# A nanobody against a barstar domain protein

The target is a barstar (barnase inhibitor) domain-containing protein from Mesorhizobium.

Target sequence: MQHRLVRVDCSQINDTADLHDRFAQTFGFPAFYGRNWDAWIDCMSHLDEPGAGLSAIHVEEGGIVVIHLSEAEALKRRRPDLLAALCESAAFVNWRRIEAGAAAILSLSFAA

Starting nanobody, numbered sequentially along the chain: EVQLVESGGGLVQAGGSLRLSCVASGINANLYYMAWYRQPPGNERDWVATIILDSTLYADSVKGRFTVSRDNAKNTLYLQMNSLEPEDTATYYCWDIDLEIWGQGTLVTVSS

The two are predicted to dock like this:
Amino acid sequence: MQHRLVRVDCSQINDTADLHDRFAQTFGFPAFYGRNWDAWIDCMSHLDEPGAGLSAIHVEEGGIVVIHLSEAEALKRRRPDLLAALCESAAFVNWRRIEAGAAAILSLSFAA
Amino acid sequence: EVQLVESGGGLVQAGGSLRLSCVASGINANLYYMAWYRQPPGNERDWVATIILDSTLYADSVKGRFTVSRDNAKNTLYLQMNSLEPEDTATYYCWDIDLEIWGQGTLVTVSS
């Protein structure tokens, strides 16, 4: 099973636009990325499908992308709603894939 | 454009209950990434509750007393407030996490 670690520094996230910018830059989302949670879910659901053109970061089928969130405690204090949206959207990606007969693809790792 | 309009605020005695409503209107309005905030008189805006997809989270100060829910058919977000205390006195706002827009607010006054 392949694990791929992707680091996201939450200290650079102050609002929803920052979050989408950081993920789009880090994961290489396409220029038509909608910059909303539905678009985030779509892109992150296909990290094992390079041909989909939805990201530049990939894993093999059955692999896991580990999103390491540094400074997450500070983000939780200033924007608990935004951190919650990130966590729930990541869980939703995994659950939608499992219900469709695919493997989970995301894992979250937190650091203060 | 999406607009959020809160209602249901008013004067209530301590121990009482109120239900706040937030009606969303406009093209592409949806209620899957929403939060409630409140601003006590003379103070900063405080997070109250978040509803993300089917998950809910609450601030410690309201946990067990407040419940957020969504009625998609009416495009309405609700905040049920029970066991109200004078410290719950505030203007309550709904907040769209994706669009980062506020409603106009509805005033809740809890008297002893």

All structures and outcomes described here were computed, and none was measured in an experiment.

## The binder's CDR3 and CDR1

The first candidate carried L99K in CDR3, and on this prediction the replacement would make binding stronger. Neither the binder's Leu99 nor the new lysine kept a steady contact with the target. The visible change was in CDR1, where Tyr33 came to rest against the target's Ala85 and formed a hydrogen bond with its Ser89. Any benefit was therefore probably indirect, and the contacts did not show how it arose. Lys99 was carried forward in the new running best.

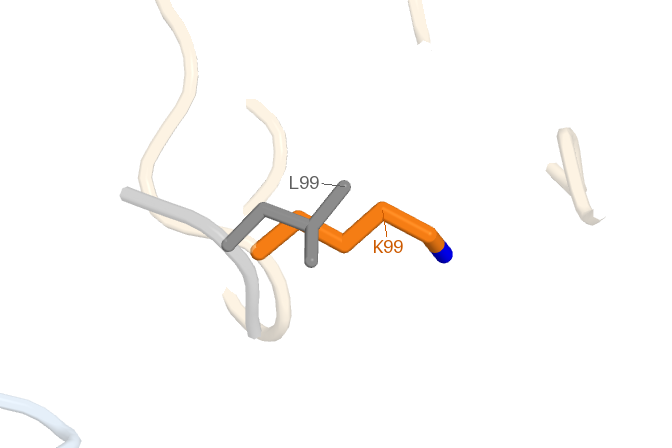
L99K, with no target residue near enough to be drawn; close-ups show the old side chain in gray, the new one in orange and target residues in blue. Here and below, any dashes link polar atoms that lie close in one sampled model; the discussion ignores those that don't recur across predictions.

Engineered into the running best, Y33M was predicted to loosen binding greatly. The binder's Tyr33 had lain against the target's Trp37 and Ala85 while hydrogen bonding to Ser89, whereas the methionine candidate could not be placed reliably on the target. Methionine has neither a flat ring nor a hydroxyl, and either loss could have mattered. Tyr33 stayed.

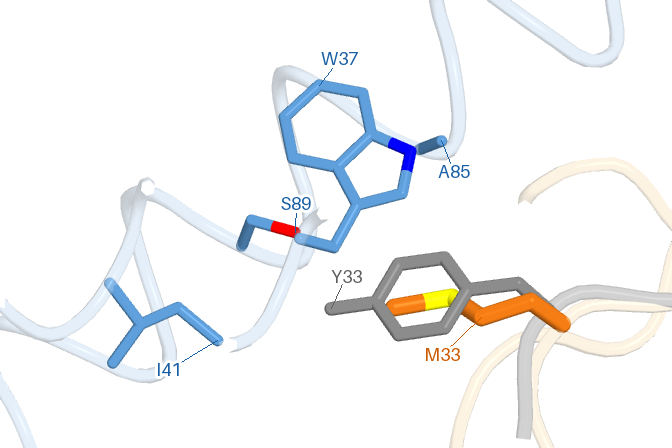
Y33M beside the target's Trp37, Ile41, Ala85 and Ser89.

## CDR2, CDR1 and CDR3 along the target's helices

With L53G in CDR2, predicted binding weakened sharply. The binder's Leu53 had rested on the target's Phe92, and with glycine no dependable bound arrangement emerged. Removing the side chain presumably left that aromatic ring uncovered and may also have made the loop more flexible. The running best kept its leucine.

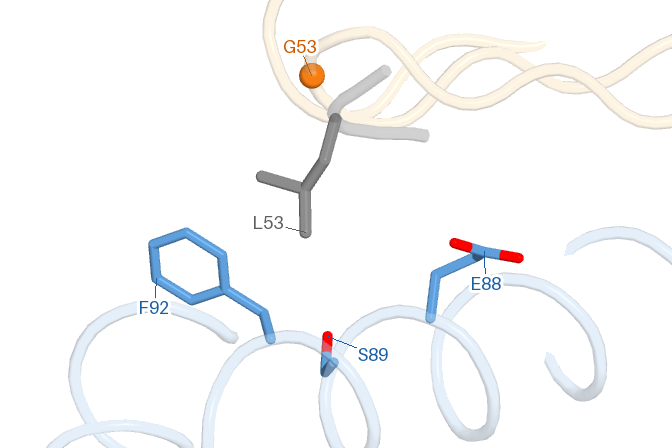
L53G near the target's Glu88, Ser89 and Phe92.

The neighbouring replacement, I52V, would make binding stronger according to the prediction. The binder's Ile52 had touched the target's Ala84, Ala85 and Glu88; valine kept Ala85 and Glu88 but gave up Ala84. Valine has the same branched, nonpolar character with one carbon fewer, so it may have fitted more comfortably against the helix. A lost contact need not mean a poorer design, and Val52 joined Lys99 in the running best.

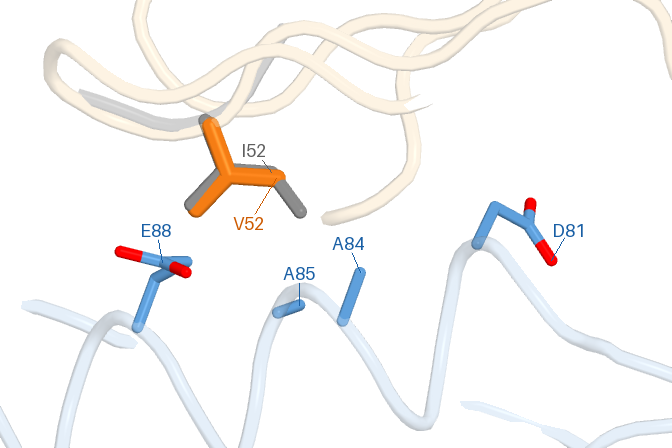
I52V with the target's Asp81, Ala84, Ala85 and Glu88.

Introduced into that design, Y33I loosened modelled binding severely. The tyrosine's contacts with the target's Trp37, Ala85 and Ser89 gave way to a complex too uncertain to interpret. Like methionine, isoleucine offers a nonpolar surface without a ring or a hydrogen-bonding hydroxyl, which suggested that hydrophobicity alone was not enough here. The candidate was dropped.

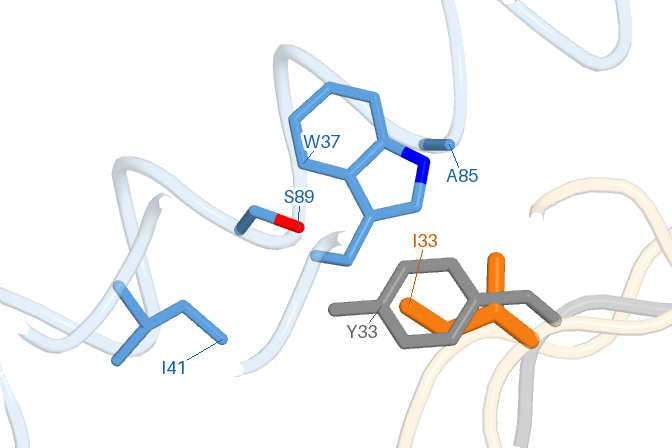
Y33I alongside the target's Trp37, Ile41, Ala85 and Ser89.

With I97K in CDR3, binding was expected to become far weaker. In the running best, Ile97 nestled against the target's Asp81 and Leu82, and its backbone made a hydrogen bond with Thr16. The lysine candidate had no trustworthy placement. Although a positive charge near Asp81 might look attractive, a long, charged side chain was probably a poor match for a spot filled by a compact nonpolar one. Ile97 remained.

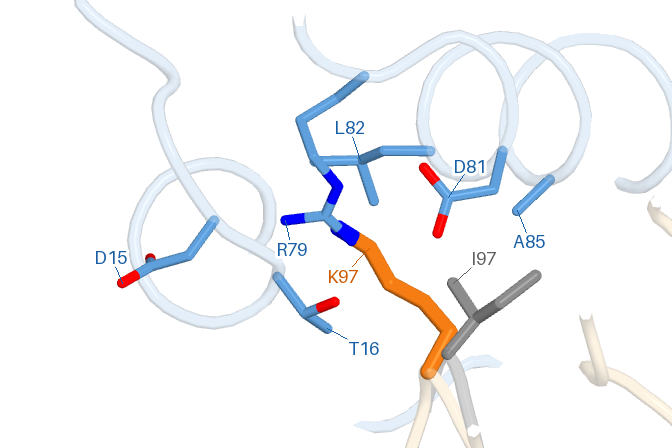
I97K laid onto the earlier design's pose, among the target's Thr16, Arg79, Asp81 and Leu82.

On the next prediction, V52T would make binding much weaker. The binder's Val52 sat against the target's Ala85 and Glu88, but with threonine the way the two proteins met was left unresolved. Threonine is nearly the same shape as valine, with a hydroxyl in place of a methyl group. That pointed to polarity as the difficulty, since a hydroxyl pressed against a nonpolar surface sheds water and gains little in return. Valine was retained.

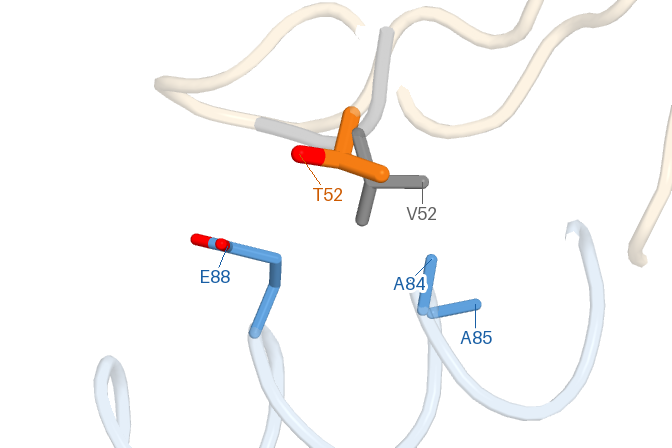
V52T facing the target's Ala84, Ala85 and Glu88.

Built into the running best, L53N was computed to loosen binding substantially. By this stage the binder's Leu53 touched both Glu88 and Phe92 of the target, and asparagine reached only Phe92.

Other binder residues shifted too. Tyr33 left the target's Ala85 and Ser89 to lean on Asp38 and hydrogen bond with it, while Trp47 gained a contact with the target's Asp81 and Thr50 lost one. A short polar side chain at position 53 apparently could not hold the earlier arrangement, and the new contacts did not make up for it. The replacement was not kept.

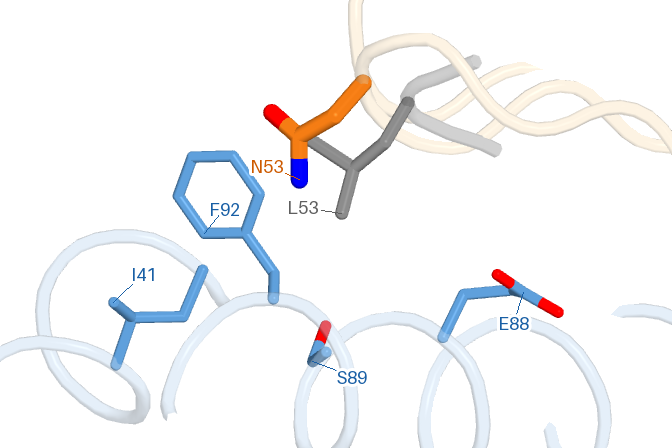
L53N near the target's Ile41, Glu88, Ser89 and Phe92.

With L53T, predicted binding also fell steeply. Threonine kept the leucine's contact with the target's Phe92 but lost Glu88. The binder's Tyr33 again traded Ala85 and Ser89 for Asp38, and Trp47 again took over from Thr50 against Asp81. The same response to different small polar residues suggested that position 53 needed nonpolar bulk to seat CDR2, with consequences reaching into CDR1. Leu53 stayed in the running best.

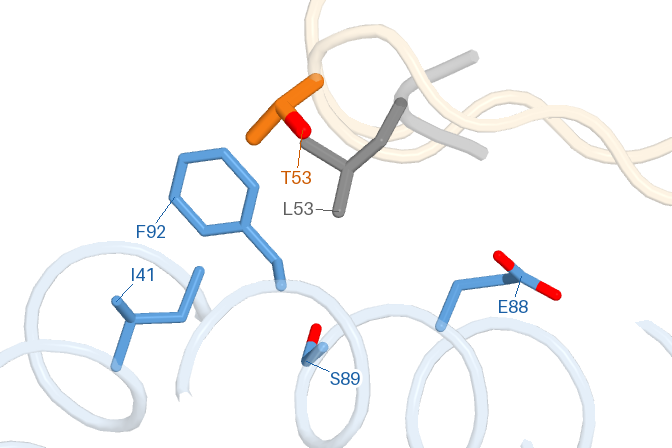
L53T beside the target's Ile41, Glu88, Ser89 and Phe92.

## Around the target's Arg79, Asp81 and Glu88

As modelled, E100T in CDR3 would make binding far weaker. The binder's Glu100 had formed a salt bridge with the target's Arg79, touched Thr16 and hydrogen bonded to that residue's backbone, though it also lay near the like charge of Asp15. Threonine merely touched Thr16. Relief from the repulsion, together with a hydrogen bond gained between the binder's Asp98 and the backbone of the target's Trp37, seemed not to repay the lost polar interactions. Glu100 was kept.

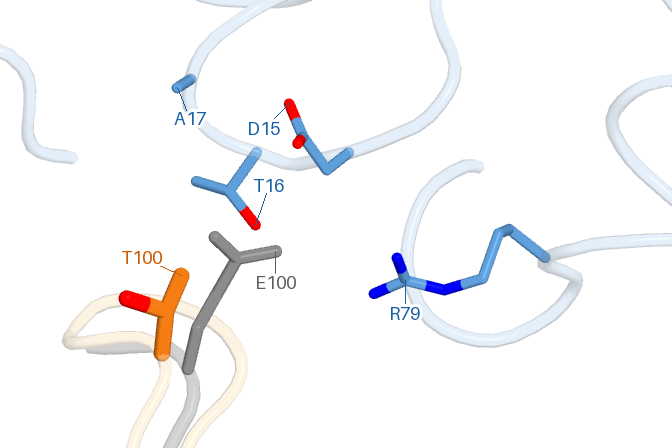
E100T with the target's Asp15, Thr16, Ala17 and Arg79.

Placed in the running best, L53Y was predicted to loosen binding drastically. The binder's leucine had lain across the target's Glu88 and Phe92, whereas the tyrosine candidate yielded no credible model of the complex. An aromatic ring could in principle suit Phe92, so the trouble may have been the hydroxyl, which adds both length and polarity. There were no reliable contacts to confirm this, and the running best was unchanged.

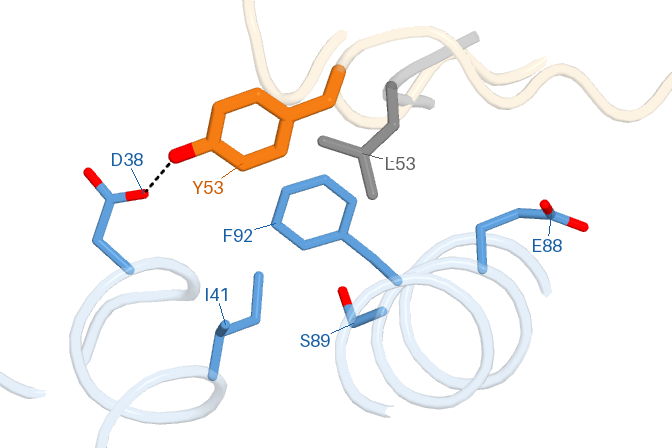
L53Y among the target's Asp38, Ile41, Glu88, Ser89 and Phe92.

With V52R, computed binding weakened greatly. The valine's fit against the target's Ala85 and Glu88 was lost to an uncertain placement of the whole binder. Arginine could in theory pair with Glu88, but it is far longer than valine and costly to shield from water. Read alongside threonine, this result suggested a site suited to a small, wholly nonpolar side chain. Val52 remained.

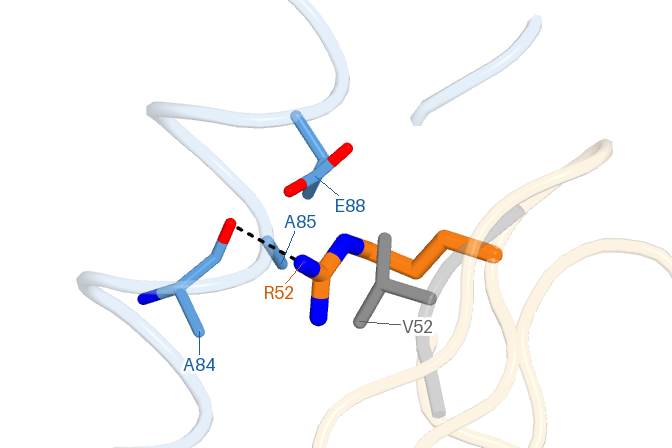
V52R next to the target's Ala84, Ala85 and Glu88.

The CDR1 replacement A35V would, on this prediction, make binding much weaker. The binder's Ala35 only grazed the target's Asp81, and with valine the complex could not be modelled with any certainty. The extra methyl groups may have crowded Asp81 or the binder residues around it. A residue that makes little contact can still matter by leaving room, and the alanine was retained.

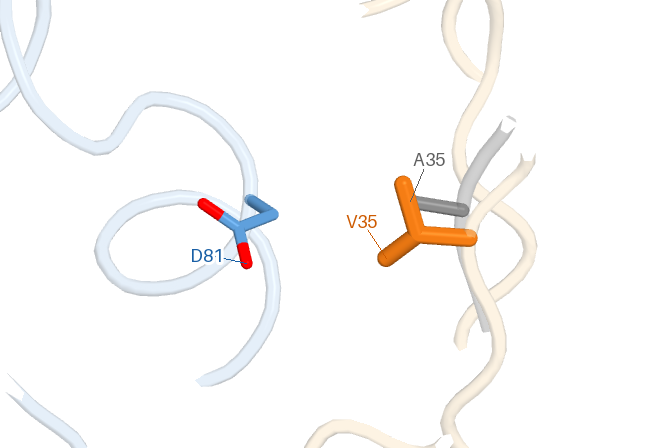
A35V near the target's Asp81.

Engineered into the running best, I97W was expected to loosen binding by a wide margin. The binder's Ile97 had fitted against the target's Asp81 and Leu82, with its backbone bonded to Thr16; the tryptophan candidate settled into no reliable arrangement. Tryptophan is largely nonpolar but much bulkier. Since it and lysine both extend beyond isoleucine, limited space was a plausible explanation for both results. Ile97 stayed.

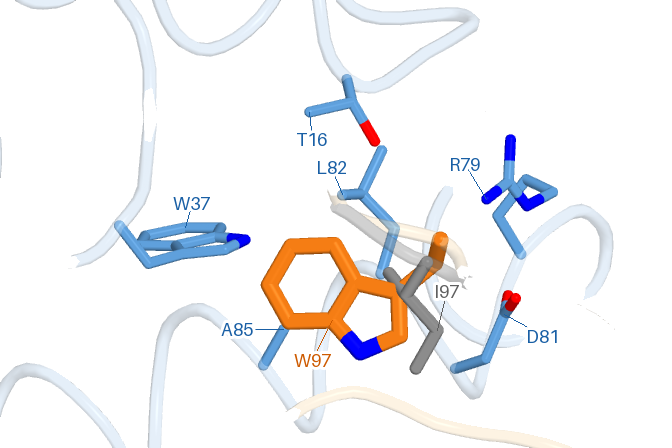
I97W laid onto the earlier design's pose, with the target's Thr16, Trp37, Asp81 and Leu82.

## The helical surface from the target's Phe92 to Asp81

With L53F, predicted binding improved. Phenylalanine touched the same target residues as leucine, Glu88 and Phe92, and the binder's Asp98 gained a hydrogen bond to the backbone of the target's Trp37. That bond had also appeared with E100T, so it was no guarantee of improvement.

More likely, the broad ring covered Phe92 and the carbon chain of Glu88 better than leucine had. The contrast with tyrosine supported the idea that the hydroxyl, and not the ring, had been the obstacle. Phe53 was carried forward with Val52 and Lys99.

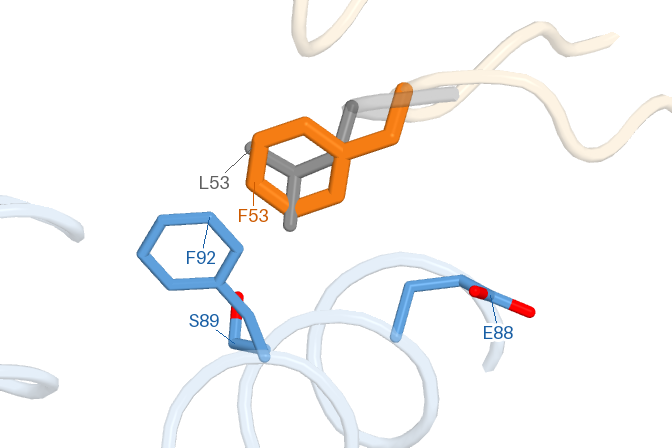
L53F with the target's Glu88, Ser89 and Phe92.

By the next prediction, S55I in CDR2 would make binding weaker. The binder's Ser55 both touched the target's Glu88 and hydrogen bonded to it, while isoleucine kept only the touch. The decline probably reflected the loss of a donor for the glutamate's carboxylate. Unlike positions 52 and 53, this one appeared to benefit from a hydroxyl, and serine stayed.

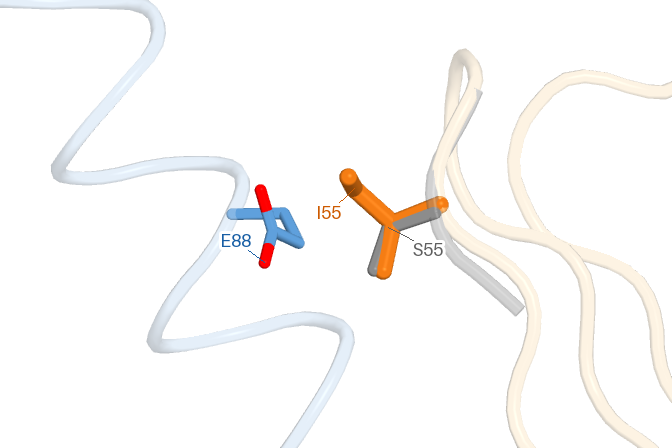
S55I beside the target's Glu88.

Added to the running best, Y33L loosened modelled binding severely. The tyrosine had again been lying against the target's Trp37 and Ala85 and bonding to Ser89, and the leucine candidate gave no dependable complex. Methionine, isoleucine and leucine had now all fallen far short at this binder position. Each removed the ring and the hydroxyl together, so the separate value of those features remained unknown. Tyr33 was kept.

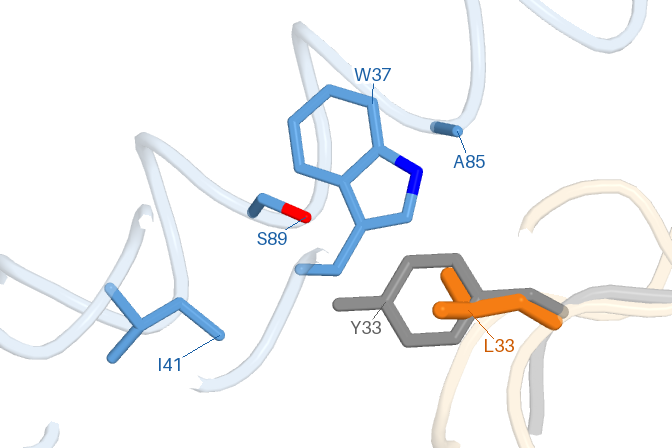
Y33L near the target's Trp37, Ile41, Ala85 and Ser89.

With F53M, binding was predicted to weaken. Methionine still reached the target's Phe92 but lost the contact that the binder's Phe53 had made with Glu88. Its nonpolar character probably suited the site, while its slim, flexible chain covered less of the surface than a ring. The running best retained phenylalanine.

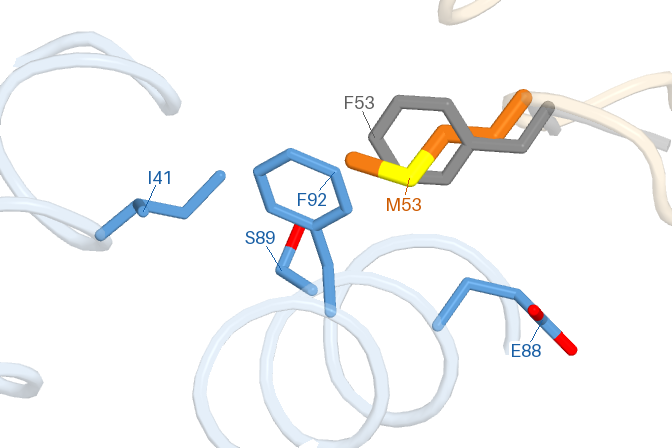
F53M alongside the target's Ile41, Glu88, Ser89 and Phe92.

On its prediction, A35I would make binding far weaker. Where the binder's Ala35 had just brushed the target's Asp81, isoleucine left the binder without a convincing placement. This agreed with the valine result and suggested that there was little room here for a larger, branched side chain. Ala35 remained.

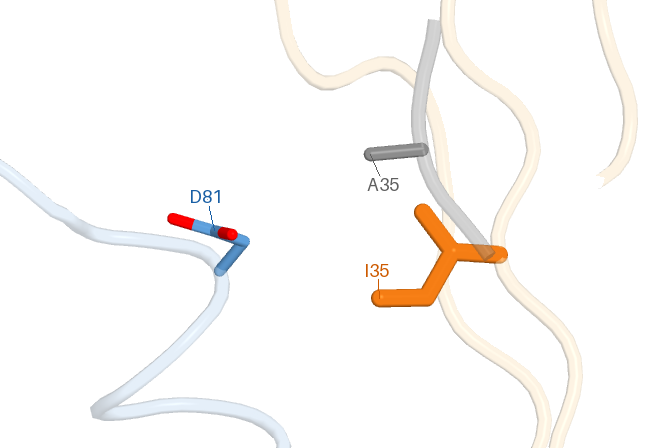
A35I next to the target's Asp81.

## What the target wants from a binder

The best design overall combined I52V, L53F and L99K. It was predicted to bind far better than the starting nanobody, and its interface was modelled with confidence.

Its sequence was: EVQLVESGGGLVQAGGSLRLSCVASGINANLYYMAWYRQPPGNERDWVATIVFDSTLYADSVKGRFTVSRDNAKNTLYLQMNSLEPEDTATYYCWDIDKEIWGQGTLVTVSS

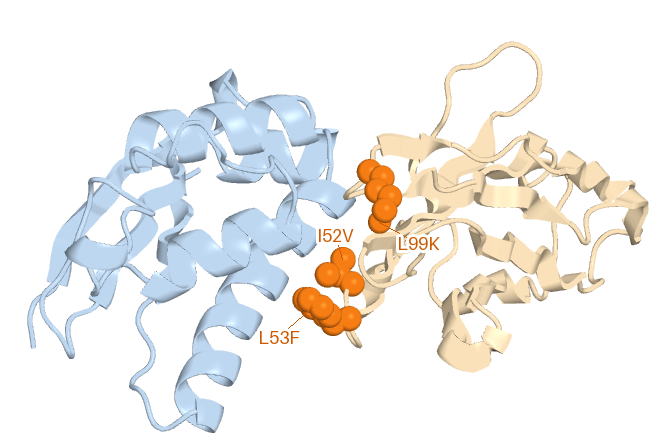
The whole final complex, with the target in pale blue, the binder in pale orange and the side chains that differ from the start as orange spheres.

Along the target's helix bearing Ala85, Glu88 and Phe92, the predictions favored closely fitted side chains from CDR2. Binder position 52 did best with a small nonpolar valine, position 53 with a phenylalanine spanning Glu88 and Phe92, and position 55 with a serine able to hydrogen bond to Glu88. In CDR1 they favored Tyr33, which joined contact with the target's Trp37 and Ala85 to a hydrogen bond with Ser89.

The target's Asp81 was surrounded by the binder's Tyr37, which hydrogen bonded to it, and by Trp47, Thr50 and Ile97. The first three were never varied, nor was Asp98, which met the target's Asn36 and Trp37. Near Asp81, the predictions favored compact residues, with alanine at binder position 35 and isoleucine at 97.

They also favored Glu100 for its reach to the backbone of the target's Thr16, although its earlier salt bridge with Arg79 was not seen in the final model. Lysine was preferred to leucine at binder position 99 without any steady contact of its own.

The predictions argued against aliphatic substitutes for the binder's Tyr33, polar or charged residues at 52, and small or polar residues at 53, including tyrosine. They likewise disfavored extra bulk at 35 and 97 and the loss of polar partners for the target at 55 and 100. Above all, they favored a close match of size and polarity at each position over simply adding surface or an opposite charge.